# Reading a nanobody interface on an ArsR/SmtB transcription factor

The surface this nanobody covers runs across helices, neighbouring strands and connecting loops, where arginines mix with small polar and hydrophobic side chains. It belongs to an ArsR/SmtB family transcription factor from Alphaproteobacteria.

Target sequence: MQSGATGPAILDALGDPIRRLIYQRLSRRPSNVTNLAKGVPVSRSAVSHHLRVLRDALLVDVEVEGRHRVYSLRREGLEPLQGWIAEIGAARAAASGGRT

Starting nanobody: QVQLVESGGGPVEAGGSLRLSCAASGRFSSDYFLAWFRQAPGKEREFLSVLNWGSGRASIADSVKGRFTMSRDPAKITVYLQMNGLKPEDTAVYYCAATWLSDNDDLSDENAYDDWGQGTQVTVSS

The predicted pose of the binder on its target:
Amino acid sequence: MQSGATGPAILDALGDPIRRLIYQRLSRRPSNVTNLAKGVPVSRSAVSHHLRVLRDALLVDVEVEGRHRVYSLRREGLEPLQGWIAEIGAARAAASGGRT
Amino acid sequence: QVQLVESGGGPVEAGGSLRLSCAASGRFSSDYFLAWFRQAPGKEREFLSVLNWGSGRASIADSVKGRFTMSRDPAKITVYLQMNGLKPEDTAVYYCAATWLSDNDDLSDENAYDDWGQGTQVTVSS
């Protein structure tokens, strides 16, 4: 099991509108800082910072292709958030009496 | 900030082999890329290879493909450059460099790298 991101940490990482836009663009295809910066109203430096936040949350991967750095979505990156949301739902059901 | 220390350079006969080591320390994470460059006297610094620390995948410059390979040892926090079939033209100072999630997408560009080792001399006699 890969240590790292929790559901709340993922939620925090996706709490920024620019970071959500970057994440959505990566959901369509892998990309680099140069191409990502063309589509957002922030500097290349800011894009790199946002990618770091997404990487720290284990939402994106970075790799070398040829001699270039390329970012992509981590395939199972959202699973801890999905699990955390499901746990909240189960806790609510138990708290409301648990009767079936 | 990563500290890099190269070792393993020295004299070698043509056709011989050397393995260079670059030990990393300091603030280091799986997001780092580590590269080997070299600089022959009077020449510009030349990109040789880059490795994604997190994945262990490496890319080798065409000029040395088939002769040089790059690898890592996670337990020693070290990257290696294995150099086979050495030629007098391989005589140079070899540098290890590291970069983190920067805005420069070109990993063959020496300006993409933030941290550099001191270099180790490789001298190939004919």
């Amino acid at each position: 099991m890969q240590s790292g991101a929790t559901g709340p940490a993922i939620l925090d990482a996706l709490g920024d509108p620019i970071r959500r836009l970057i994440y959505q663009r990566l959901s369509r295809r892998p990309s680099n800082v140069t191409n990502l910066a063309k589509g957002v109203p922030v500097s290349r430096s800011a894009v790199s910072h946002h990618l770091r936040v997404l990487r720290d949350a284990l939402l994106v991967d970075v790799e070398v292709e040829g001699r270039h750095r390329v970012y992509s979505l981590r395939r199972e990156g959202l699973e801890p958030l999905q699990g955390w949301i499901a746990e909240i739902g189960a806790a609510r059901a138990a708290a409301s009496g648990g009767r079936t | 900030q990563v500290q890099l220390v190269e070792s393993g350079g020295g004299p070698v006969e043509a056709g011989g082999s050397l393995r260079l080591s670059c030990a990393a320390s300091g603030r280091f994470s799986s997001d780092y890329f580590l590269a080997w460059f070299r600089q022959a006297p009077g020449k510009e610094r030349e990109f040789l290879s880059v490795l994604n620390w997190g994945s262990g995948r490496a890319s080798i410059a065409d000029s040395v493909k088939g002769r040089f390979t790059m690898s890592r040892d996670p337990a020693k926090i070290t990257v290696y450059l294995q150099m086979n079939g050495l030629k007098p033209e391989d005589t140079a100072v070899y540098y290890c460099a590291a970069t983190w999630l920067s805005d420069n997408d070109d990993l063959s560009d020496e300006n993409a790298y933030d941290d550099w080792g001191q270099g180790t001399q490789v001298t190939v006699s004919s």

Every structure here is computed, and each change in binding is a prediction drawn from the modelled interface, with nothing measured. Numbering is sequential along each chain, without an antibody numbering scheme. Each mutant is compared with the working design, the best so far, which is initially the starting nanobody. Changes are always in the binder.

## CDR2 and CDR3 along the strands and helices

What happens to predicted binding if we go with L107W in CDR3? It gets far weaker. Binder L107 rests against target V64, H68 and R69, and its backbone hydrogen-bonds to that of target R67. With tryptophan, no reliable complex emerges. The larger ring may not fit where the two backbones come so close.

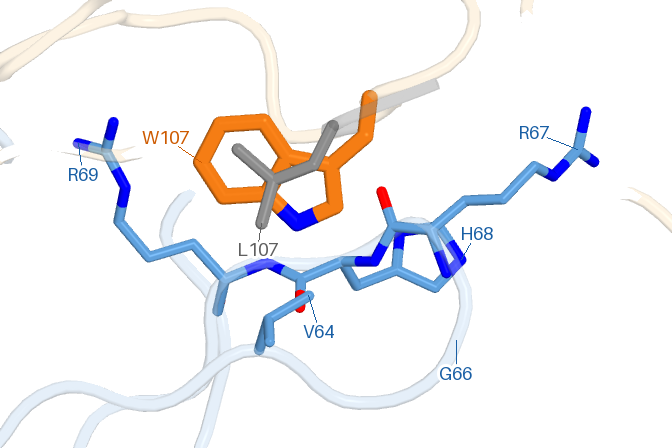
L107W near target V64, G66, R67, H68 and R69, with the old side chain gray, the new one orange and target residues blue. Here and below, any dashes link polar atoms that lie close in one sampled model; some don't hold up in repeat predictions, and the text doesn't count them.

After S55R+L107S, does predicted binding go down? Yes, sharply, and the binder's placement becomes uncertain. In CDR2, S55 hydrogen-bonds to target E63, and arginine may be too long there despite its complementary charge. Serine at 107 probably gives up leucine's hydrophobic packing. Either change could be responsible.

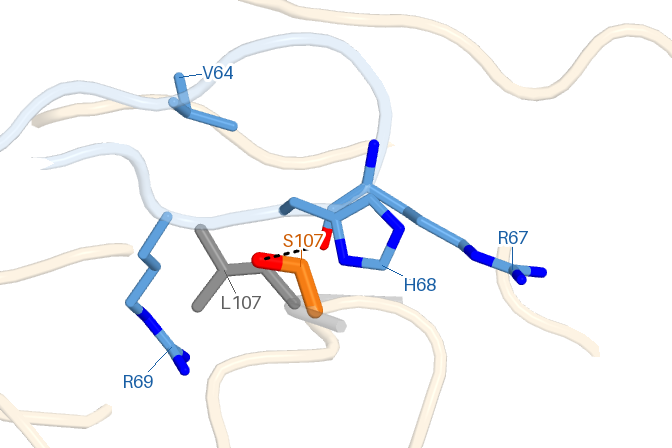
L107S beside target V64, R67, H68 and R69.

If we make S102A in CDR3, do we lose predicted affinity? Yes, a great deal, and no convincing pose remains. Binder S102 bonds to target S48 through its backbone, which alanine also has, so that contact does not explain the loss. The serine hydroxyl may help hold the loop's shape.

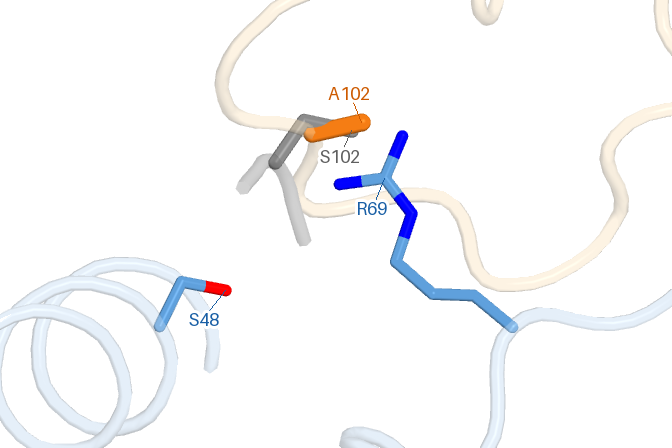
S102A with target S48 and R69.

Does V50Q+N104K show enhanced predicted affinity over the working design? No, it is greatly diminished, with no dependable pose. Binder V50 in CDR2 only grazes target V64, while N104 in CDR3 brushes target R44 and R69. Lysine could be repelled by those arginines, or glutamine could disturb the nanobody's own packing.

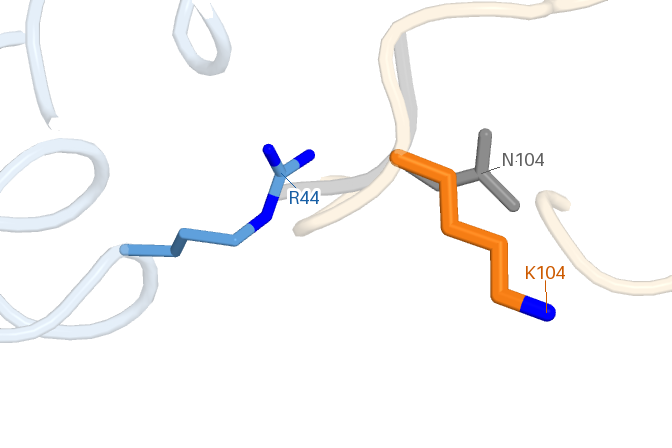
N104K near target R44, with the mutant laid onto the earlier design's pose.

## CDR1 and CDR3 facing the helices

Which better describes S30D+L101I, a stronger predicted binder or a weaker one? Neither: it is about equivalent in the model. Position 30 in CDR1 has no lasting target contact with either side chain. In CDR3, isoleucine lies against target R52 and R55 as leucine does, suggesting that a similar hydrophobic shape serves, although binder F33 loses its packing on target R69. Neither change is kept.

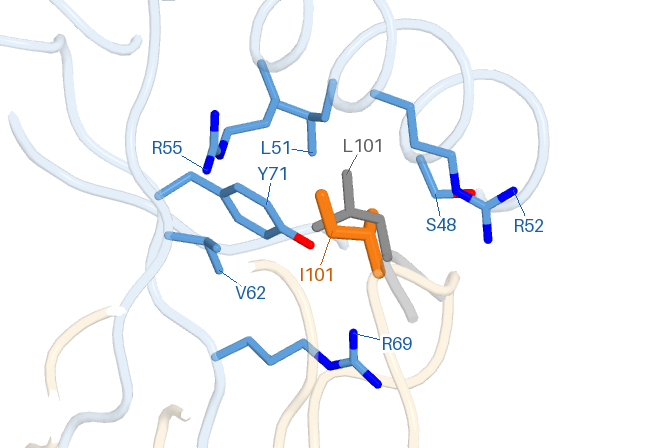
L101I among target S48, L51, R52, R55, V62, R69 and Y71.

If you tried S102R+D105E in CDR3, what would you anticipate? A steep decline in predicted binding, with no settled pose. Binder D105 sits against target N32 and V33, hydrogen-bonds to the V33 and T34 backbone and the T34 side chain, and pairs its own backbone with that of target R69. Glutamate keeps the charge but may overshoot this arrangement. Arginine at 102 also replaces a serine that proved sensitive alone, so the cause is unresolved.

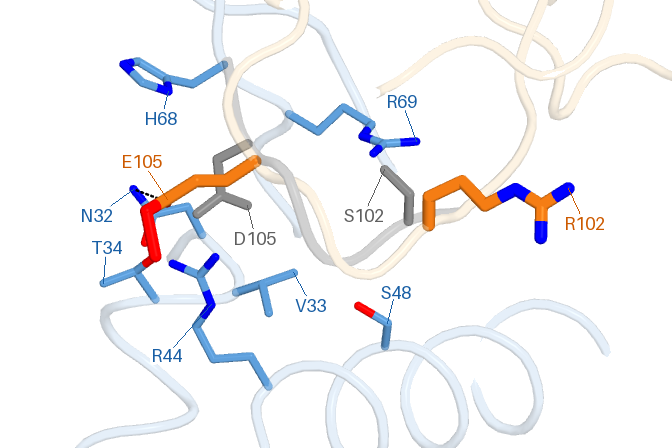
D105E and S102R with target N32, V33, T34, R44, S48, H68 and R69.

What happens to predicted binding with D103Y, also in CDR3? It gets weaker. Binder D103 packs against target R44 and makes backbone hydrogen bonds to R44 and S48. Tyrosine retains only the bond to R44. A small acid seems to suit this positive surface better than a bulky neutral ring.

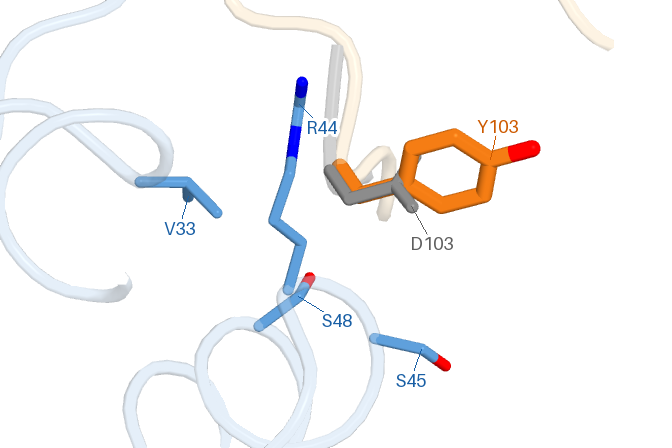
D103Y beside target V33, R44, S45 and S48.

Does predicted binding drop after S30R+D105M? Yes, heavily, and the model cannot place the binder with confidence. Methionine cannot reproduce aspartate's side-chain hydrogen bonds around target V33 and T34, while binder S30 has no regular contact to lose. That makes position 105 the likelier cause, though arginine also adds positive charge against an arginine-rich target.

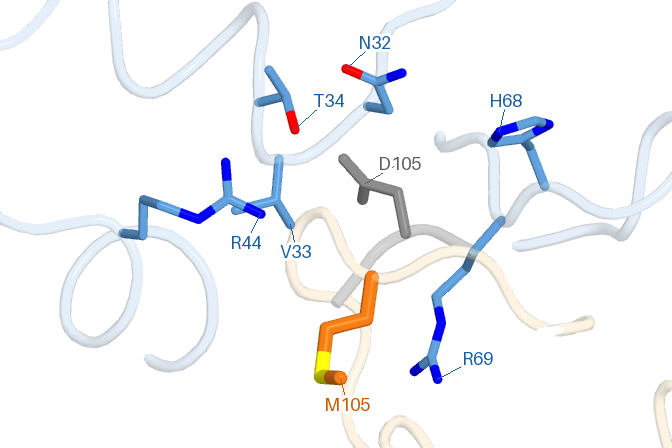
D105M near target N32, V33, T34, R44, H68 and R69, with the mutant laid onto the earlier design's pose.

## The rim and the target's arginines

If we make A58T+D114S, in CDR2 and CDR3 respectively, do we lose predicted affinity? No, we gain it. Neither position touches the target consistently, before or after. Elsewhere, the backbone of binder S102 gains a hydrogen bond to target R69, and binder D105 forms a salt bridge with target R44. The effect may come indirectly through loop shape, and neither change can be credited alone. Both enter the working design.

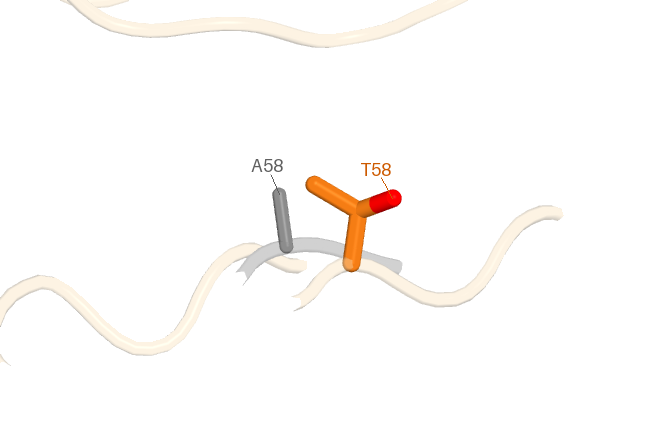
A58T, with no target residue close enough to be drawn.

Does D31T in CDR1 enhance predicted affinity? No, it diminishes it. Binder D31 forms a salt bridge with target R55, though it also lies near the like-charged target D56. Threonine still packs against R55 and hydrogen-bonds to it, but the charge pairing is gone. Binder T99 gains a hydrogen bond to target R69, while the newly acquired S102 and D105 contacts disappear. The salt bridge seems worth the nearby repulsion, and D31 stays.

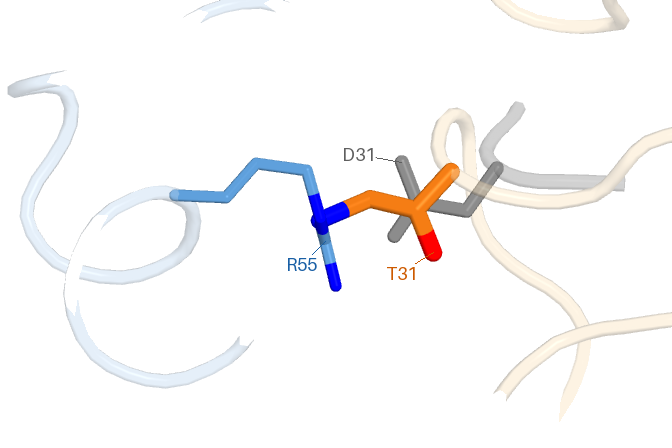
D31T beside target R55.

Is T99E in CDR3 predicted to be a stronger binder or a weaker one? A stronger one. Threonine hardly reaches target R69, whereas the longer, negative glutamate forms a salt bridge with it, the likely source of the gain. Binder L101 also gains packing on target V62 and backbone hydrogen bonds to target S48 and R52, while binder S102 releases S48. E99 joins the working design.

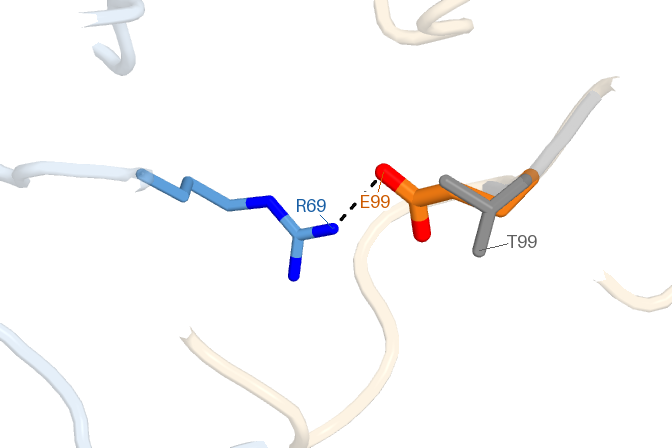
T99E beside target R69.

What would you anticipate from W100Y+S108G, both in CDR3? An improvement in predicted binding. In the working design, W100 lies against target R52 and bonds to it through the backbone, and tyrosine does the same. Glycine gives up most of serine's contact with target R67. Binder R57 also loses packing on target V64, and binder D105 loses its salt bridge with target R44. The contacts do not explain the gain, though a smaller ring or a more flexible loop might. Both changes are carried forward.

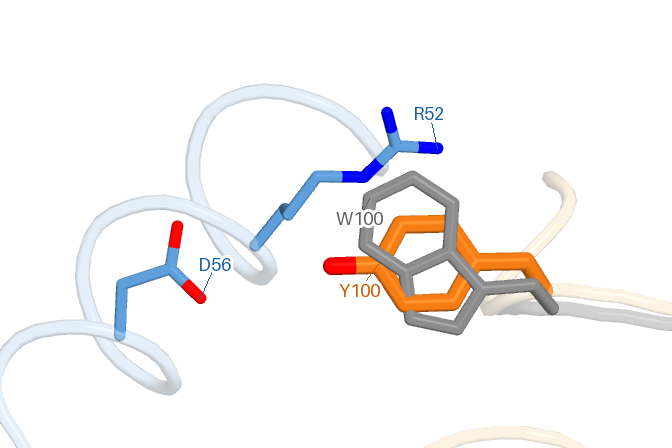
W100Y with target R52 and D56.

After E99W, does predicted binding go down? Yes, a long way. Tryptophan packs against target R69 but cannot form the salt bridge. Although binder L107 gains contact with target R67, binder Y100 loses its backbone bond to target R52, and binder L101 loses its hold on target S48 and V62. Together with T99E, this suggests that charge pairing here helps seat the neighbouring residues.

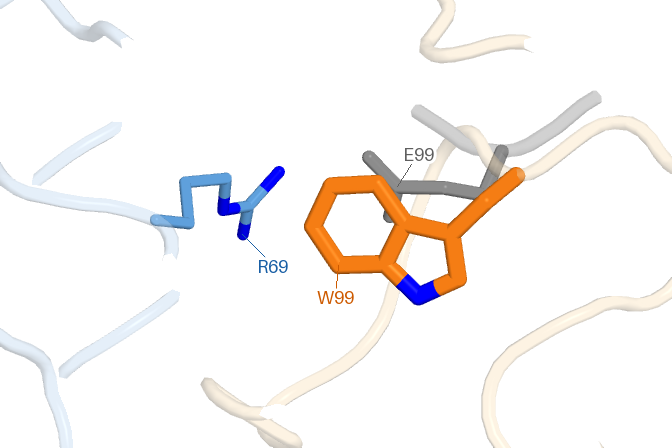
E99W beside target R69.

Do we lose predicted affinity with L101F? No, it is roughly kept. Phenylalanine preserves the backbone bond to target S48 and the packing on R52, and exchanges target V62 for R55 and Y71. Binder D105 regains its salt bridge with target R44, while binder Y100 loses its bond to target R52. These trades appear to cancel, and the working design retains leucine.

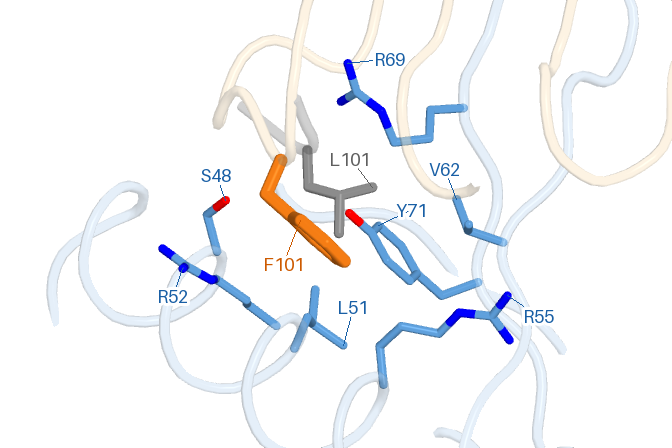
L101F among target S48, L51, R52, R55, V62, R69 and Y71.

## The strand face and the adjoining helix

Does F33D+D105P show enhanced predicted affinity? No, it is much diminished, and no trustworthy pose is found. Binder F33 in CDR1 covers target V62, E63, V64 and R69, so aspartate would remove a broad hydrophobic contact and put an acid near E63. Proline at 105 lacks both the carboxylate and a backbone NH for hydrogen bonding. Either could be enough.

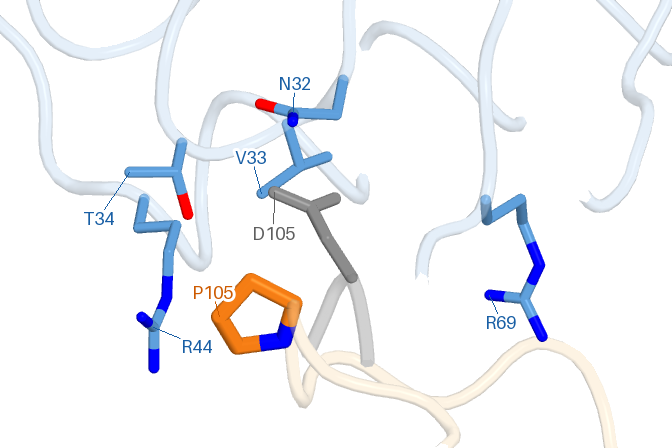
D105P with target N32, V33, T34, R44 and R69.

Which describes N52H+D105F, stronger or weaker predicted binding? Much weaker. In CDR2, N52 hydrogen-bonds to target E63 and the V62 backbone, whereas histidine merely rests against V62. Phenylalanine at 105 packs on target V33 and R44 but makes none of aspartate's hydrogen bonds, and binder Y100 leaves target R52. New contacts, including a salt bridge from binder D103 to target R52, do not compensate. Lost hydrogen bonding at either changed position plausibly contributes.

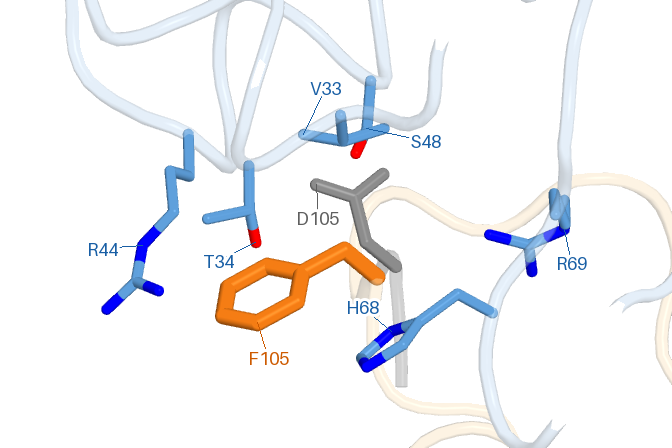
D105F near target V33, T34, R44, S48, H68 and R69, with the old binder laid onto the new pose.

## What this target wants

The best design carries A58T+T99E+W100Y+S108G+D114S. It is predicted to bind far better than the starting nanobody, with a confidently modelled interface.

Final nanobody: QVQLVESGGGPVEAGGSLRLSCAASGRFSSDYFLAWFRQAPGKEREFLSVLNWGSGRTSIADSVKGRFTMSRDPAKITVYLQMNGLKPEDTAVYYCAAEYLSDNDDLGDENAYSDWGQGTQVTVSS

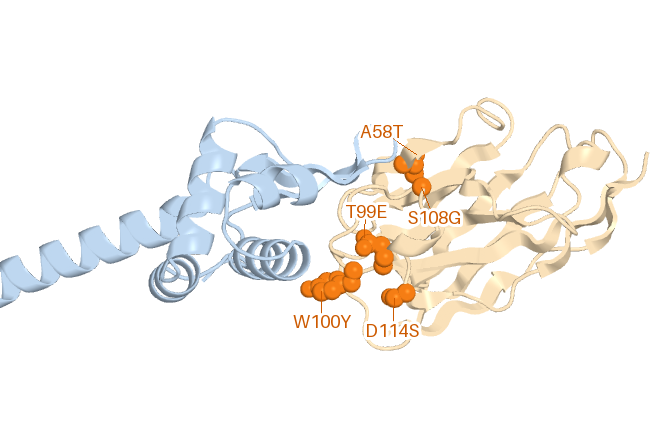
The whole final complex, with the target pale blue, the binder pale orange and side chains that differ from the start as orange spheres.

The predictions favor acidic binder side chains facing the target's arginines. Single changes support E99 against R69, D31 against R55 and D103 beside R44. In the final model, binder D106 also pairs with target R67. Binder D105 is worth preserving for its hydrogen bonds at target V33 and T34, although its replacements, all far worse in the model, always come with a second change.

Hydrophobic contacts matter in specific places. Binder F33 and L107 cover the target's strands, and the predictions favor leucine's size at 107. Position 101 appears to accept leucine, isoleucine or phenylalanine against target R52, with an aromatic ring beside it at 100. Serine is favored at 102, where it ends up hydrogen-bonded to target R69. Binder N52, S55 and R57 supply polar partners for target E63, though none is tested alone.

The predictions argue against bulky rings at binder positions 99, 103 and 107, and against trading well-placed salt bridges or hydrogen bonds for packing alone. Added positive charge also looks unpromising, though it appears only in paired changes.